# Designing a minibinder for a sunflower pentapeptide protein

The target is Pentapeptide, from Helianthus annuus.

Target sequence: MLAAMFSGRHTLCKDSEKCLKGVDFSFASLRKVIFSGANLHHAQFQGADAENTNFQNATLTGCEFTKANLRGALLAGANLRNANLHCSQLCNVDLRSARLEGAKMRKANLKGANLQRACLVGVDLTDTVSNFDS

Starting binder: MIDAKVYELPDQGKLRYLIKITYKLKGERRRKVFPVTVKSEEELEEKVDEAIEEVEEEIEELEQ

In silico complex, binder last:
Amino acid sequence: MLAAMFSGRHTLCKDSEKCLKGVDFSFASLRKVIFSGANLHHAQFQGADAENTNFQNATLTGCEFTKANLRGALLAGANLRNANLHCSQLCNVDLRSARLEGAKMRKANLKGANLQRACLVGVDLTDTVSNFDS
Amino acid sequence: MIDAKVYELPDQGKLRYLIKITYKLKGERRRKVFPVTVKSEEELEEKVDEAIEEVEEEIEELEQ
């Protein structure tokens, strides 16, 4: 098994279905990262810079995005059920067909966001900024 | 001082990884992430070493 050949003092996780669950990316720069299809259940993105990051069809259930920069992020088809997006920057995000049931989006900035076919049942949109808040 | 963790990403037919480096800079915990696509695990080791070196250079420049 090649995993036993680690000489650079790092750890390698090769189970992509489990490795990213709960991973702490708080305050990380994630620009240009491609997470499409990834299982990120409960991962932590507090304060992260995920501008233009690709989350298409990712599982983001229960993720913490408080104060994250998600400007222009690709979230089409993503599962964001119960995610915490309070105070996040979601300008120009692509949320087409995203699952947002129970998500918390208080004070989120949604100017220019594309929410076509998104499921918003039970979403907290208190004090959000939208295309009509010029 | 420097903690490097590597995670395999889902992608048929390609070896895609995230290199996450957690370190301290001026007493604060920082995280840098390096997405890589490689042709072998040997190339992955090279990319990990490069990522660690980049962080070490940042620490030297900003703490001195």

All structures and binding effects described here are computed, and none is measured.

## 1. Positions 7, 22 and 31

The starting binder is the first parent, or best design so far. The replacements are Y to F at position 7, T to I at 22 and R to N at 31. Y7 rests against target C19, L20 and V23, while T22 has no lasting contact. R31 lies along target D24, F25 and A28, forming a salt bridge with D24 and a hydrogen bond to the S26 backbone.

Relative to the parent, the predicted association weakens greatly. No reliable complex emerges, although losing the charge of R31 is a plausible cause.

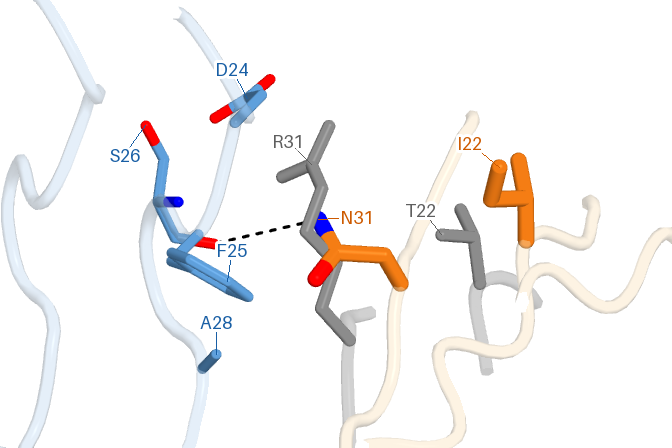
R to N at 31 and T to I at 22 near target D24, F25, S26 and A28, with old side chains gray, new ones orange and target residues blue. Dashes in these pictures mark polar contacts in a single prediction; some don't hold up in repeat predictions, and the text doesn't count them.

## 2. Positions 3 and 6

This variant has D to M at position 3, which makes no stable contact, and V to S at 6. V6 touches target H10 and L12 and pairs its backbone with T11 and C13.

The variant probably binds much less tightly. Its placement is uncertain, so contacts cannot explain the result.

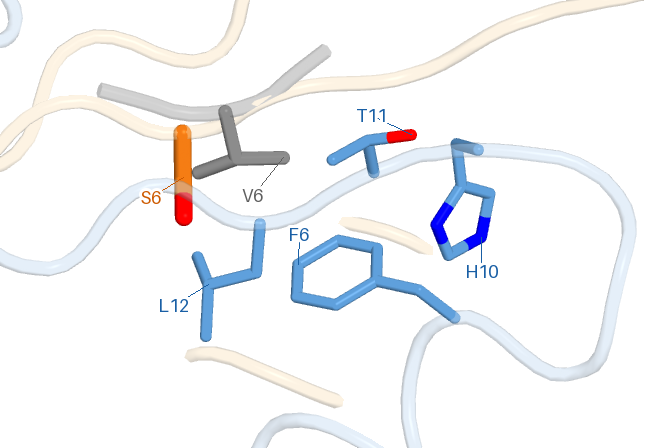
V to S at 6, with target H10, T11 and L12.

## 3. Positions 3 and 8

D to M at position 3 now accompanies E to P at 8. E8, in the first strand, touches target K14 and hydrogen-bonds to C13 through the backbone.

The prediction is improved binding, and this variant becomes the parent. M3 makes no lasting contact, while P8 nestles against target C13, S16 and C19. Proline lacks a backbone NH, and the bond to C13 disappears, as does the salt bridge from binder E41 to target K14. The ring's fit may outweigh these losses, though neither replacement is tested alone.

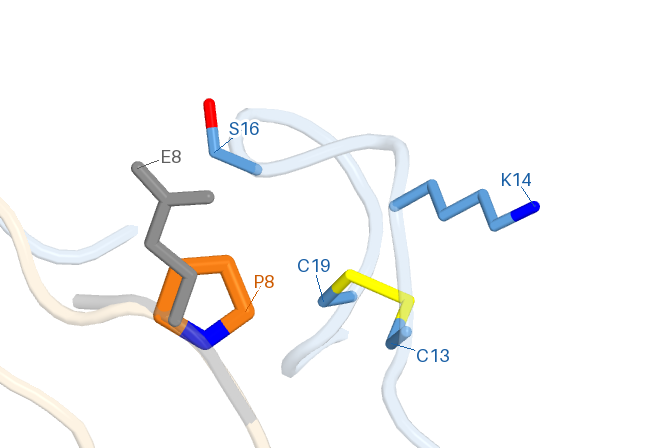
E to P at 8, with target C13, K14, S16 and C19.

## 4. Positions 4 and 45

The replacements are A to M at position 4 and E to D at 45. A4 touches target H10 and pairs with the T11 backbone. E45, in the helix, hydrogen-bonds to H10.

Versus the parent, this is probably a much weaker binder. M4 touches target R9 and H10 but loses the pairing, and D45 meets S7 instead of H10. Methionine may disturb the strand, and aspartate may be too short.

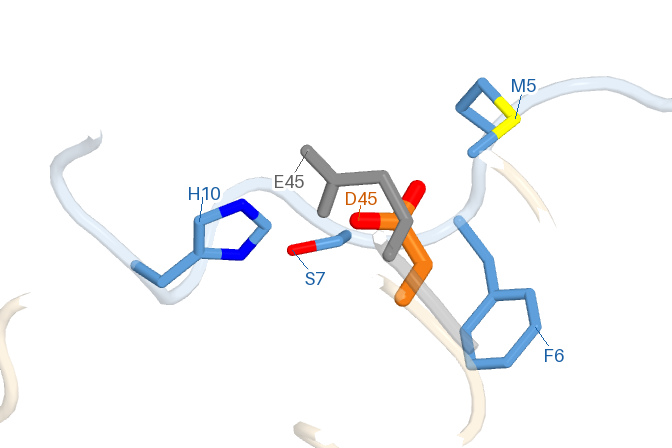
E to D at 45, with target F6, S7 and H10.

## 5. Positions 7, 17 and 31

The replacements are Y to F at positions 7 and 17, and R to F at 31. Y7 covers target C19, L20 and V23, Y17 touches L12, and R31 binds the D24–S26 loop.

These changes make for a far worse predicted binder, with no dependable placement. Removing two hydroxyls and a charge may leave too few polar groups to orient it.

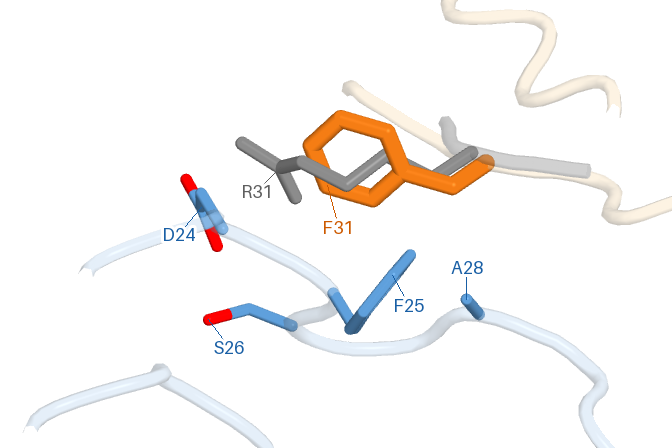
R to F at 31, with target D24, F25, S26 and A28.

## 6. Positions 7, 45 and 52

This variant carries Y to S at position 7, E to S at 45 and I to V at 52. The original residues contact the target's C19/L20/V23 patch, H10 and R9, respectively.

The computed outcome is a steep decline, without a credible complex. Every side chain shrinks, which could strip away both packing and reach.

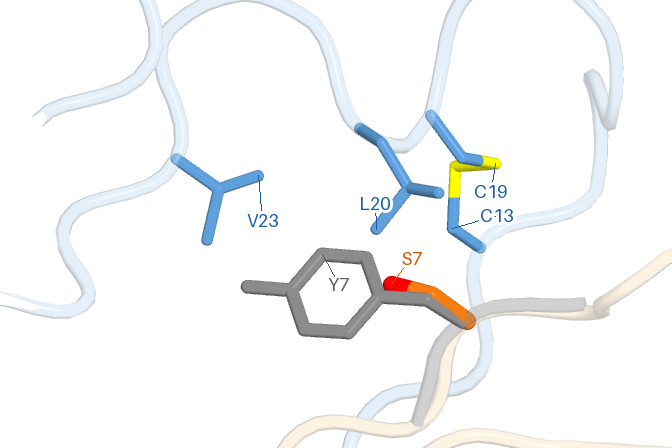
Y to S at 7, overlaid on the parent's pose, with target C19, L20 and V23.

## 7. Positions 6, 11 and 29

V to S at position 6 returns, with D to G at 11 and R to K at 29. V6 sits against target H10 and L12, while D11 and R29 have no persistent contacts.

Relative to the parent, the predicted association strengthens greatly, and all three replacements carry forward. S6 keeps the backbone pairing and adds a hydrogen bond to target H10. Binder A4 now also pairs with target R9, K5 touches T11, and E41 touches L12. G11 and K29 make no steady contact.

Serine may suit the polar histidine, but it also appeared in the much weaker variant 2. Any benefit therefore seems to depend on context, perhaps P8 or a loop made more flexible by G11.

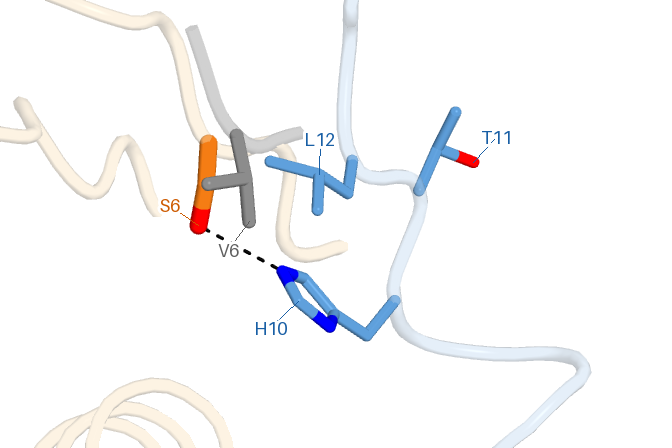
V to S at 6, with target H10, T11 and L12.

## 8. Positions 20 and 31

The replacements are K to E at position 20 and R to Y at 31. K20 lies against target V23 and F25 and hydrogen-bonds to the D24 backbone. R31 forms the salt bridge with D24.

The variant probably binds far less tightly. E20 only grazes target D24 and F25, and Y31 retains just F25. Removing two positive charges and adding a negative one likely suits acidic D24 poorly.

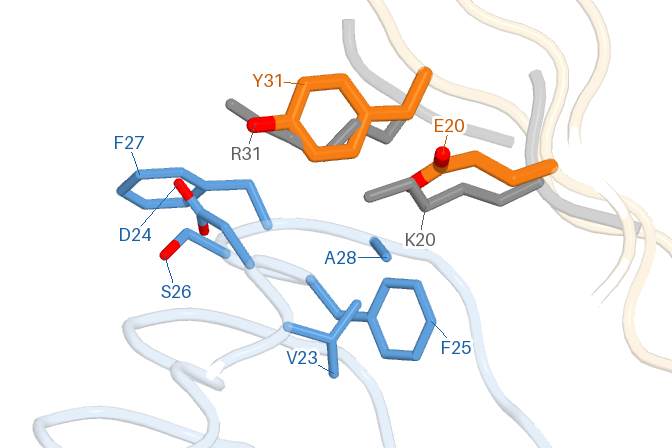
K to E at 20 and R to Y at 31, with target V23, D24, F25 and S26.

## 9. Positions 10 and 45

Here the replacements are P to W at position 10 and E to Q at 45. P10, in a loop, touches target A38, while E45 hydrogen-bonds to H10.

Predicted binding is much weaker than the parent's. Q45 preserves its bond, and W10 hydrogen-bonds to target S16. However, binder L9 leaves target F35 and R16 releases the I34 backbone, suggesting that tryptophan reshapes the loop.

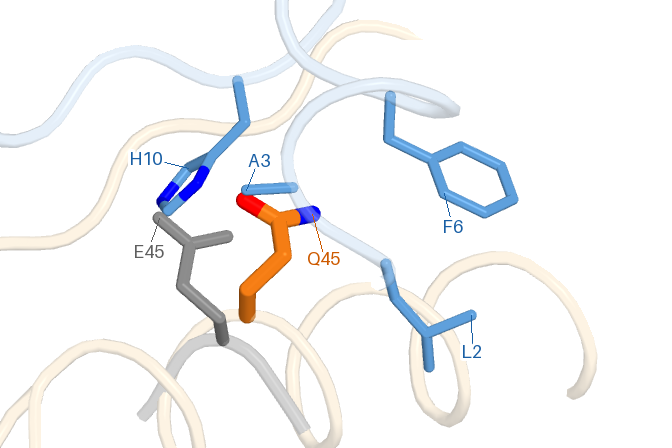
E to Q at 45, with target A3, F6 and H10.

## 10. Positions 4, 17 and 49

This variant has A to H at position 4, Y to L at 17 and D to L at 49. A4 pairs with target R9 and T11, Y17 touches L12, and D49 brushes L2 and F6.

It is probably a far weaker binder than the parent. No trustworthy placement is found, though histidine might crowd the paired strand.

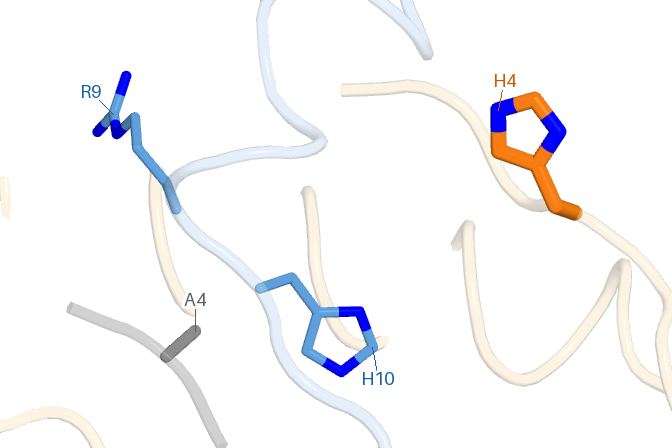
A to H at 4, overlaid on the parent's pose, with target R9 and H10.

## 11. Positions 6, 10 and 31

The replacements are S to V at position 6, P to N at 10 and R to W at 31. S6 hydrogen-bonds to target H10, P10 touches A38, and R31 pairs its charge with D24.

Together they make for a much worse modelled binder. V6 regains target L12 but loses the H10 hydrogen bond, and N10 only skims S36–A38. W31 keeps the S26 backbone bond without the salt bridge. The lost polar interactions may matter more than the restored packing.

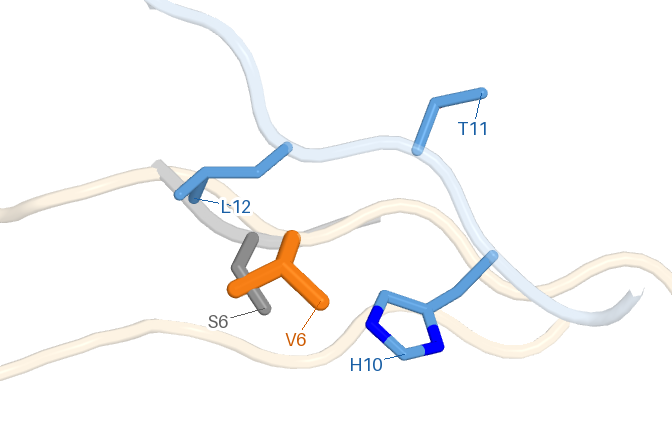
S to V at 6, with target H10, T11 and L12.

## 12. Positions 2, 20 and 31

This variant combines I to M at position 2, K to I at 20 and R to K at 31. I2 grazes target R9, while K20 and R31 both engage D24 and F25.

The expected outcome is a large decline. M2 reaches target F6, and I20 retains only F25. K31 keeps the salt bridge but loses F25 and S26. One positive charge near D24 apparently does not suffice here.

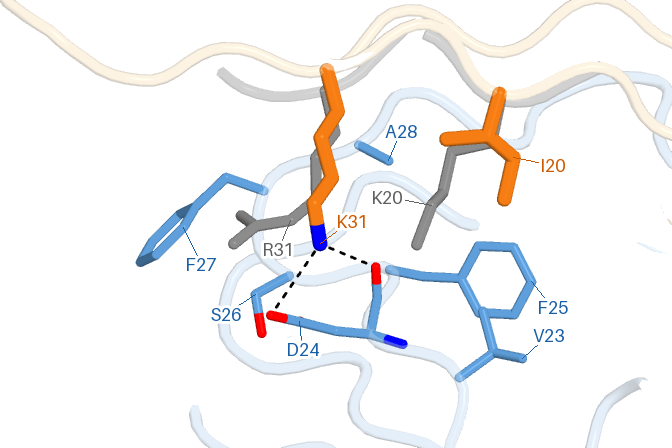
K to I at 20 and R to K at 31, with target V23, D24, F25 and S26.

## 13. Positions 16, 18 and 41

The replacements are R to Q at position 16, L to I at 18 and E to L at 41. R16 hydrogen-bonds to the target's I34 backbone, and L18 rests on F25, V33 and F35. E41 touches L12 and again has its salt bridge with K14.

Relative to the parent, the computed association weakens sharply. I18 keeps the same partners, but Q16 disengages and L41 only brushes target L2 and L12. The missing polar links are the likelier cause.

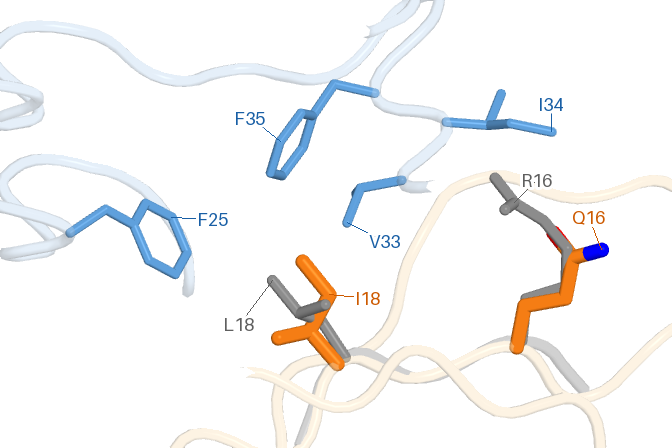
R to Q at 16 and L to I at 18, with target F25, V33, I34 and F35.

## 14. Positions 6 and 8

This variant has S to A at position 6 and P to E at 8. S6 hydrogen-bonds to target H10, and P8 fits against C13, S16 and C19.

Binding is probably much less tight. A6 retains only its backbone pairing, while E8 recovers the backbone bond to target C13 but leaves C19. Strand pairing seemingly cannot make up for the lost side-chain contacts.

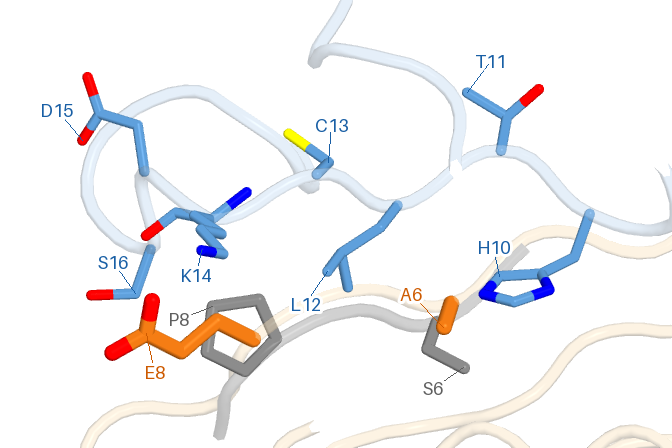
S to A at 6 and P to E at 8, with target H10, C13, K14 and S16.

## 15. Positions 4 and 56

The replacements are A to W at position 4 and E to W at 56. A4 pairs with target R9 and T11, and E56 forms a salt bridge with R9.

Predicted binding falls far below the parent's. W4 touches target A3 and H10, and W56 touches F6, but the pairing and salt bridge vanish. As with methionine, bulk at position 4 appears to displace the strand.

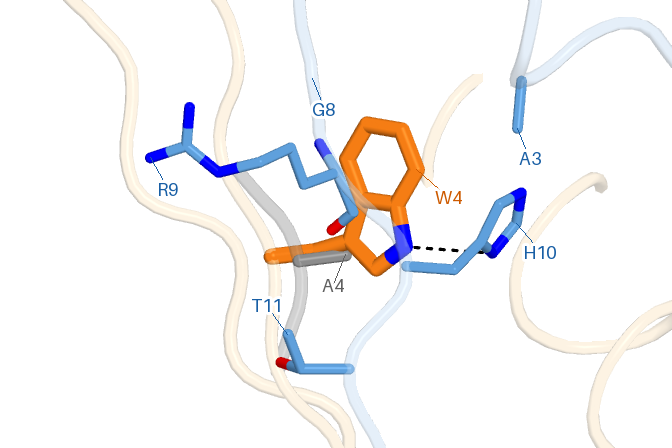
A to W at 4, with target A3, R9, H10 and T11.

## 16. Positions 4, 7 and 48

This variant carries A to N at position 4, Y to Q at 7 and V to A at 48. A4 and V48 both touch target H10, while Y7 covers C19, L20 and V23.

It is probably much weaker than the parent, and no reliable complex emerges. Reduced nonpolar packing is one possible explanation.

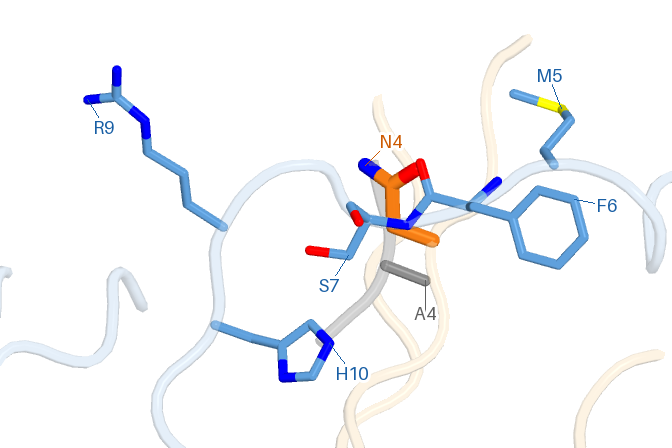
A to N at 4, with target F6, R9 and H10.

## What the target wants from a binder

Variant 7 is the best overall, with a confidently modelled interface and much stronger predicted binding than the start. It carries M3, S6, P8, G11 and K29.

Final binder: MIMAKSYPLPGQGKLRYLIKITYKLKGEKRRKVFPVTVKSEEELEEKVDEAIEEVEEEIEELEQ

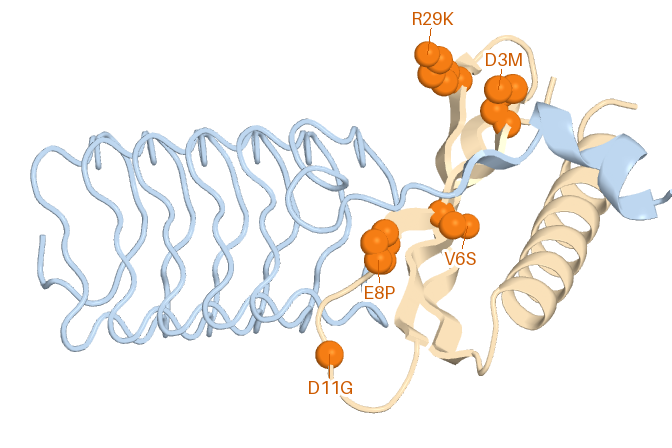
The final complex, with the target pale blue, the binder pale orange and side chains that differ from the start as orange spheres.

The predictions favor a binder strand paired with target R9, T11 and C13. Along it, they favor small A4, S6 for hydrogen bonding to target H10 in this background, and P8 against C13, S16 and C19. Binder Y7 and L18 supply aromatic and aliphatic packing on the target's C19/L20/V23 and F25/V33/F35 patches, and P10 may hold the loop in shape.

They also favor long, positive side chains: binder K20 and R31 at the target's D24–S26 loop, and R16 at its I34 backbone. On the binder's helix, glutamates at 41, 45 and 56 meet target K14, H10 and R9.

The changes to avoid appear to be enlarging position 4, replacing Y7 or R31, and trading polar links for hydrophobic bulk. Every variant contains several replacements, so these preferences for individual positions remain inferences.